Interviewer: The target is a HicB-like antitoxin domain-containing protein, or possibly one domain of it: MRRTTKKIYHFPVIIEKDESGYYIGKVPSLRSCYTQAKNLPELYKRLNEVVELCLEVERDIFKEKVEQNEFIGVQQLEFGNFAR

The starting design is a minibinder of 88 residues: SVHNMSKAEQQRLLEEAVDRLIEAVKAGDEKAIKQAQKDLNKVIDQLFASKRLQRRLRRLVAEMLEGLNPKMLRIAKIFLVEAFQVAN

A model of the two together, with the target as the first chain:
């Protein structure tokens, strides 16, 4: 029987492609945690790096637990022009 | 002379260095972009004590600069300021 269990942290990622063709990755559960790349493999590599950077910055200074909400899903809402 | 500055003055120094980079990108001025990035990297090295953190922040700036999109640099500015505030 294990005496301790490491907690696994899950970070939802939103990926979009901008008009210049760059892939933009955002980690909404972390403040200002964004990156970009020309292709998805590189984007995932940079996302791992930026998440580590965000966690390192917070941990080195506050030494507080990272709070996590339970992830349920992501949805797109579609709206037309709001200007009437 | 950076060590004689207040925290607020140091934060303003960081913000201004990023703003100069953003303005150079908006102007499409390659020489100004290179100089502004060099200046920002120097400020990062002056304001953060950890060499590992300095290197990773400089890498983030380089990656966010690649697309020459001012919006991505504004996001990087927010992160750098947050990292500075948390470090100090």
């Amino acid at each position: 029987m294990r005496r301790t269990t490491k907690k696994i942290y899950h970070f939802p990622v939103i990926i979009e492609k901008d008009e210049s063709g760059y892939y933009i990755g955002k980690v909404p559960s972390l403040r200002s945690c964004y990156t970009q790349a020309k292709n998805l493999p590189e984007l995932y590599k940079r996302l791992n790096e930026v998440v580590e950077l965000c966690l390192e910055v917070e941990r080195d200074i506050f030494k507080e637990k990272v709070e996590q909400n339970e992830f349920i899903g992501v949805q797109q809402l579609e709206f037309g022009n709001f200007a009437r | 002379s950076v060590h004689n500055m207040s925290k607020a003055e140091q934060q303003r120094l960081l913000e201004e260095a990023v703003d100069r980079l953003i303005e150079a990108v908006k102007a499409g001025d390659e020489k100004a972009i290179k100089q502004a990035q060099k200046d920002l990297n120097k400020v990062i090295d002056q304001l953060f004590a950890s060499k590992r953190l300095q290197r990773r922040l400089r890498r983030l700036v380089a990656e966010m600069l690649e697309g020459l999109n001012p919006k991505m640099l504004r996001i990087a500015k927010i992160f750098l300021v947050e990292a500075f505030q948390v470090a100090n």

Where do the two meet?

Designer: The binder's third and fourth helices lie against a target helix running through Arg46 to Glu58, strands carrying Tyr22, Ile24, Tyr34 and Gln36, and a loop with Arg31 and Ser32. Every structure and effect on binding here is a computed prediction, not a measurement.

Interviewer: The binder's Glu66, in helix 3, rests against target Tyr22 and forms a salt bridge with Arg46. Is predicted binding better after Glu66Gln, or not?

Designer: Not. It's far worse, and the mutant has no reliable bound structure. Glutamine keeps roughly the same shape but is neutral, which suggests that the charge facing Arg46 matters.

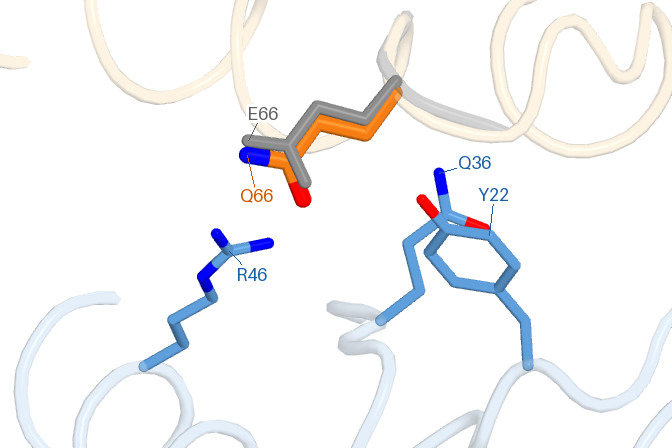
Glu66Gln laid onto the parent's pose, with the old side chain gray, the new one orange, and target Tyr22, Gln36 and Arg46 blue. Only one of the repeated predictions is pictured each time, with dashes for its possible hydrogen bonds; the discussion ignores those that don't recur across predictions.

Interviewer: On the same helix, Glu63 pairs with target Arg46 and makes a backbone hydrogen bond to Gln36, but lies near Glu49. How's binding affected by Glu63Arg?

Designer: Positively, in the prediction, and this mutant becomes the parent. Arginine keeps the backbone bond and forms a salt bridge with Glu49, while still touching Arg46 despite their like charges. Relieving the repulsion with Glu49 seems to outweigh that cost.

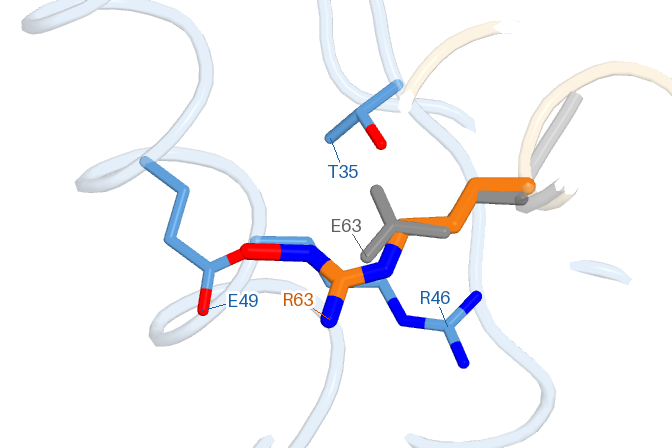
Glu63Arg beside target Thr35, Arg46 and Glu49.

Interviewer: The binder's Arg56, also in helix 3, bridges to target Glu52 and Glu56 and leans on Leu53. Is Arg56Leu expected to increase affinity?

Designer: No; a large decrease is expected, with no dependable placement on the target. Leucine could suit Leu53, but it probably leaves both glutamates short of a positive partner.

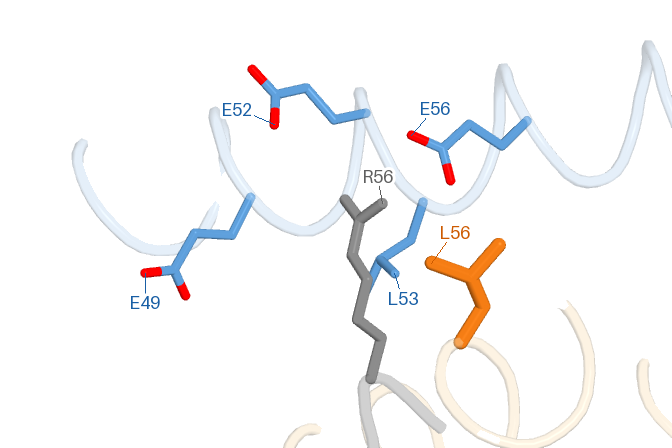
Arg56Leu with target Glu49, Glu52, Leu53 and Glu56.

Interviewer: In binder helix 4, Phe79 nestles among target Ser32, Leu53, Cys54 and Val57. In which direction does Phe79Val push binding?

Designer: Steeply downward, as modelled. The bound arrangement becomes uncertain. Valine is hydrophobic too, but likely too short to fill the space that the ring occupies.

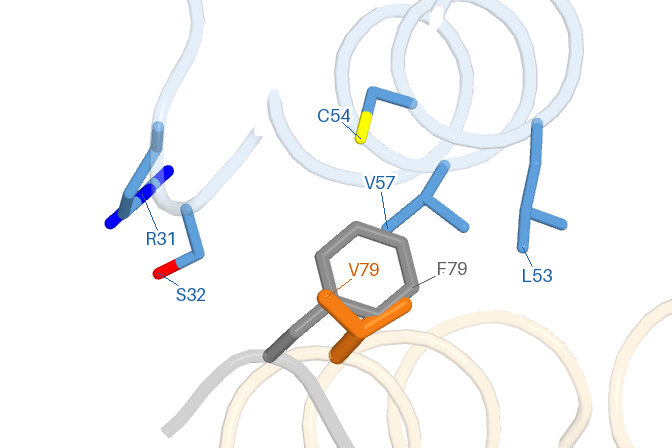
Phe79Val among target Arg31, Ser32, Leu53, Cys54 and Val57.

Interviewer: Asn69, in the loop between those binder helices, only grazes target Asp18. Is binding better after Asn69His, or not?

Designer: Not. It's predicted to be worse, so asparagine stays. Histidine gains hydrogen bonds to target Asp18 and Ser20, so the contacts don't explain the decline.

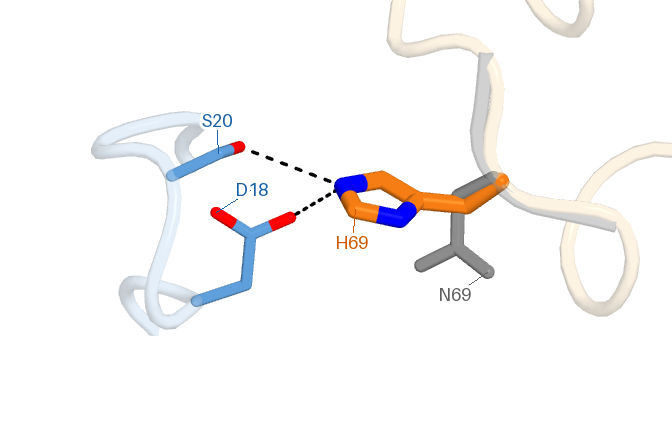
Asn69His near target Asp18 and Ser20.

Interviewer: Back to the binder's Arg56, with its salt bridges to target Glu52 and Glu56. How's binding affected by Arg56Lys?

Designer: It isn't, really, in the prediction, and the parent keeps arginine. Lysine lets go of Glu52 but holds Glu56 and still touches Leu53. Set beside leucine, this suggests that a long, positive side chain is the requirement.

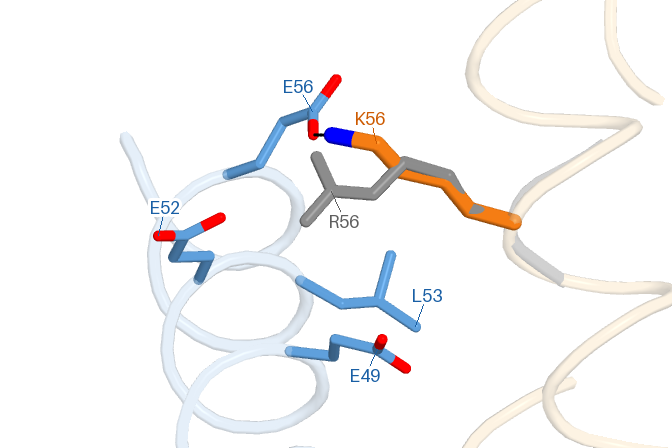
Arg56Lys with target Glu49, Glu52, Leu53 and Glu56.

Interviewer: Met72, in binder helix 4, sits against target Ile24 and Gln36. Is Met72Trp expected to increase affinity?

Designer: No; a sharp drop is expected, and no trustworthy complex emerges. The large, rigid ring may not fit where flexible methionine settles against the strands.

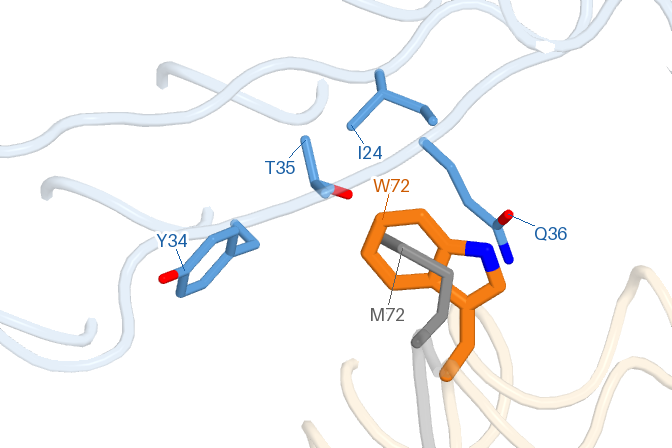
Met72Trp beside target Ile24, Tyr34, Thr35 and Gln36.

Interviewer: Take a smaller residue in that same spot by target Ile24 and Gln36. In which direction does Met72Asn push binding?

Designer: Far downward, by the prediction, again without a clear docking position. Short, polar asparagine is probably a poor partner for Ile24. Together the two mutants suggest that both size and hydrophobic character count here.

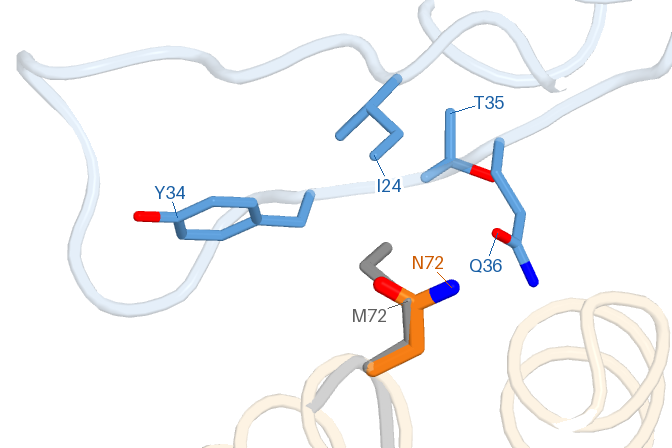
Met72Asn laid onto the parent's pose, with target Ile24, Tyr34, Thr35 and Gln36.

Interviewer: Farther along helix 4, the binder's Glu82 forms a salt bridge with target Arg31 but lies close to Glu58. Is predicted binding better after Glu82Gln, or not?

Designer: Better, yes, and the edit joins Glu63Arg in the parent. Glutamine rests against Arg31 and hydrogen-bonds to Glu58. Its amide can donate a hydrogen bond where the carboxylate was repelled, which likely repays the lost salt bridge.

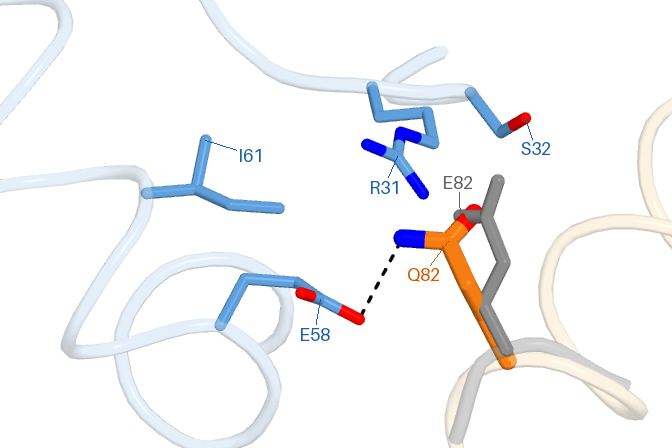
Glu82Gln with target Arg31, Ser32, Glu58 and Ile61.

Interviewer: The parent's Arg63 touches target Arg46 and pairs with Glu49. How's binding affected by Arg63Tyr?

Designer: Hardly at all, as computed, so arginine remains. Tyrosine keeps the backbone bond to target Gln36, lies against Arg46 and Glu49, and hydrogen-bonds to the latter. A positive charge here appears to be optional.

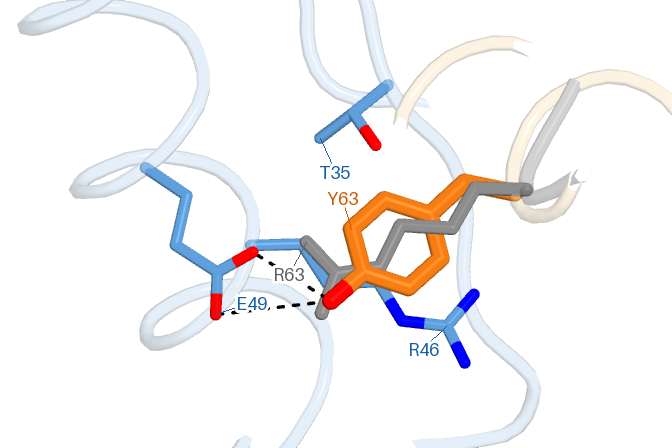
Arg63Tyr beside target Thr35, Arg46 and Glu49.

Interviewer: The binder's Glu66 still contacts target Tyr22 and bridges to Arg46. Is Glu66Tyr expected to increase affinity?

Designer: No; a large decrease is expected, and the binder can't be placed with confidence. A ring might in principle stack with Tyr22 or Arg46, but tyrosine, like glutamine, lacks the negative charge that this position seems to need.

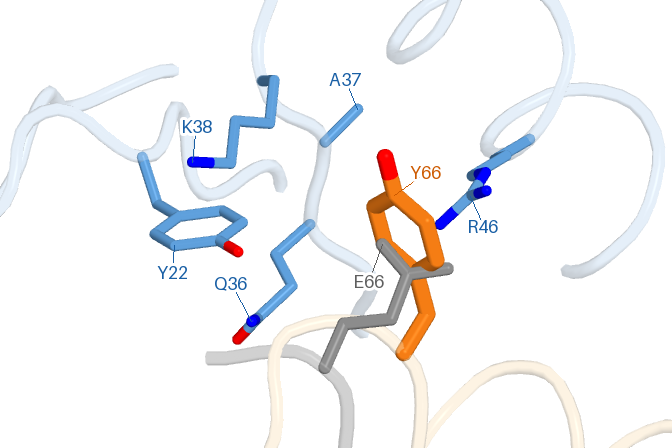
Glu66Tyr with target Tyr22, Gln36, Ala37, Lys38 and Arg46.

Interviewer: Ile75, in binder helix 4, leans on target Tyr34. In which direction does Ile75Met push binding?

Designer: Downward, in the prediction, so isoleucine stays. Methionine still meets Tyr34, and the binder's Met64 picks up a contact with target Thr35. Nothing in those contacts accounts for the loss.

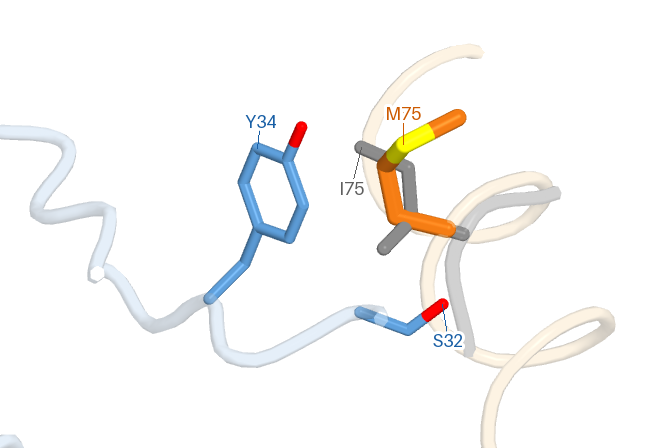
Ile75Met near target Ser32 and Tyr34.

Interviewer: One turn along, the binder's Ile78 just brushes target Ser32. Is predicted binding better after Ile78Asp, or not?

Designer: Better, yes, and this becomes the parent. Aspartate forms a salt bridge with target Arg31 and a hydrogen bond with Ser32, so it probably suits this polar loop better than a hydrocarbon does. Elsewhere, binder Gln82 gains contact with target Val57, while binder Leu57 and Leu60 lose theirs with target Leu53.

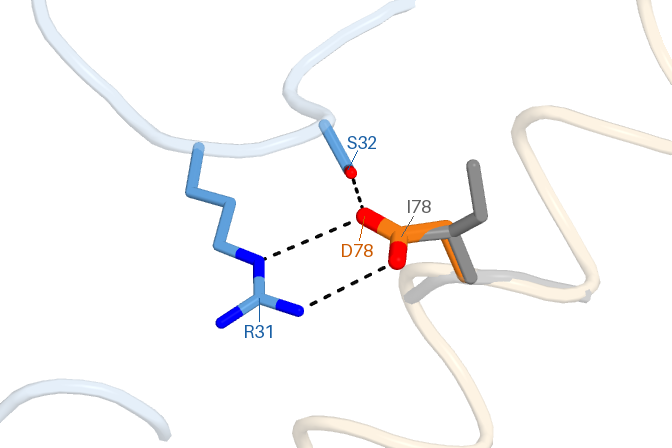
Ile78Asp beside target Arg31 and Ser32.

Interviewer: The binder's Gln82 now hydrogen-bonds to target Arg31 and Glu58 and touches Val57. How's binding affected by Gln82Tyr?

Designer: It isn't, really, as modelled, and glutamine is kept. Tyrosine lies against all three and retains the bond to Glu58, consistent with a neutral hydrogen-bond donor being enough. On helix 3, binder Leu57 and Leu60 regain target Leu53 and binder Arg56 pairs with target Glu52, while binder Arg52 loses its bridge to target Glu56.

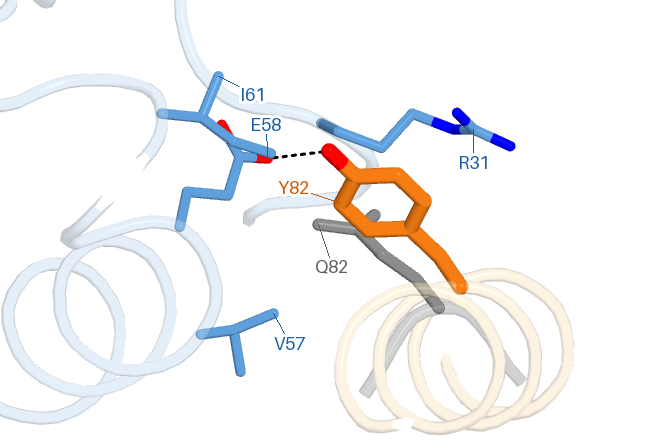
Gln82Tyr with target Arg31, Val57, Glu58 and Ile61.

Interviewer: In this parent, Ile75 touches both Ser32 and Tyr34 of the target. Is Ile75His expected to increase affinity?

Designer: No; little change is expected, and isoleucine stays. Histidine keeps only Tyr34, and binder Gln82 slips away from target Val57. The contacts don't show why histidine is tolerated when methionine, in an earlier parent, is not.

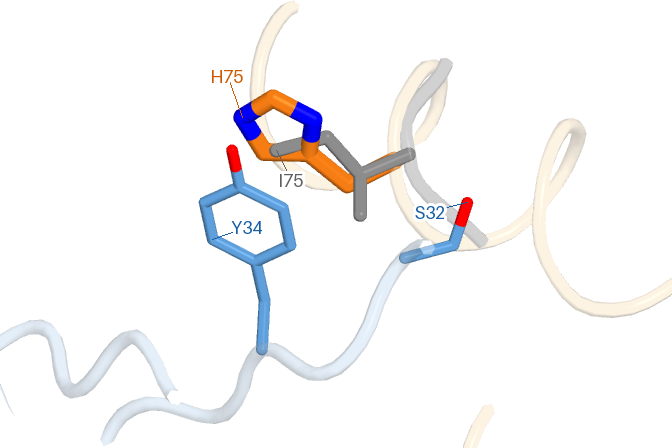
Ile75His near target Ser32 and Tyr34.

Interviewer: Arg59, in binder helix 3, scarcely reaches target Glu49. In which direction does Arg59Val push predicted binding?

Designer: Nowhere; it stays about level, and the parent is unchanged. Valine makes no lasting contact with the target, so the arginine apparently contributes little in this setting.

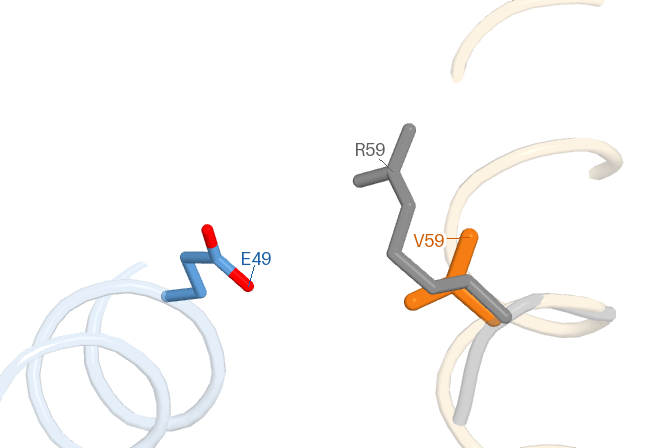
Arg59Val with target Glu49.

Interviewer: The binder's Arg63 still bridges to target Glu49 alongside Arg46. Is binding better after Arg63Asn, or not?

Designer: Not better; essentially unchanged in the prediction, so arginine stays. Asparagine keeps the backbone bond to target Gln36 and the contact with Arg46. Binder Arg59 takes over the bridge to Glu49, though near the target's positive Lys45 and Arg46, and that may compensate. With arginine, tyrosine and asparagine all comparable, the earlier gain probably comes mostly from removing glutamate.

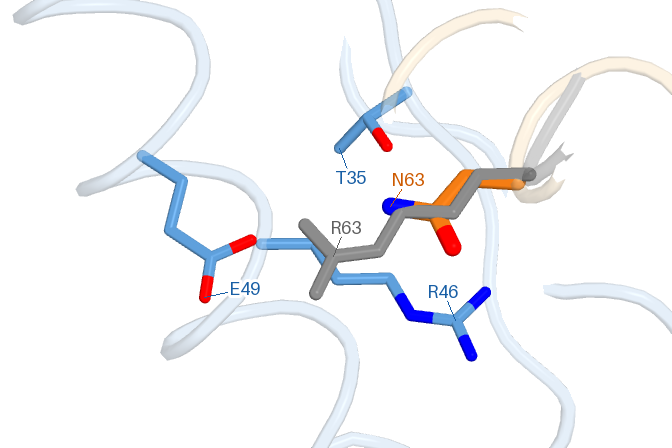
Arg63Asn beside target Thr35, Arg46 and Glu49.

Interviewer: Which design ranks highest overall?

Designer: Glu63Arg + Ile78Asp + Glu82Gln, which is predicted to bind far better than the start and has a confidently modelled interface. Its sequence is: SVHNMSKAEQQRLLEEAVDRLIEAVKAGDEKAIKQAQKDLNKVIDQLFASKRLQRRLRRLVARMLEGLNPKMLRIAKDFLVQAFQVAN

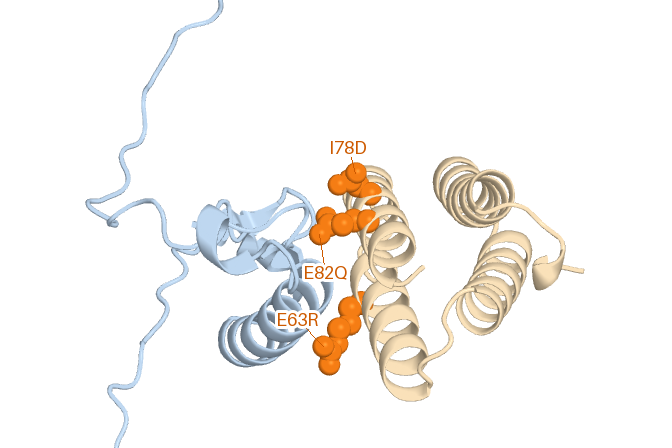
The whole final complex, with the target pale blue, the binder pale orange, and the side chains that differ from the start as orange spheres.

Interviewer: So what does this target want from a binder?

Designer: The predictions favor keeping four binder anchors. Two are charged: glutamate at 66, facing target Arg46, and arginine or lysine at 56, facing target Glu56. Two are hydrophobic: methionine at 72, against target Ile24, and phenylalanine at 79, against target Leu53, Cys54 and Val57. Binder residues 63 and 64 also make backbone hydrogen bonds to target Gln36.

Around those anchors, they favor aspartate at 78 for target Arg31 and Ser32, glutamine or tyrosine at 82 for target Glu58, and isoleucine or histidine at 75 for target Tyr34. Position 63 accepts arginine, tyrosine or asparagine, and 59 tolerates valine.

They disfavor removing the charge at 56 or 66, shrinking 79 to valine, making 72 very bulky or short and polar, and placing histidine at 69 or methionine at 75. They also disfavor glutamate at 63 or 82, where a salt bridge to a target arginine comes at the price of sitting beside a target glutamate.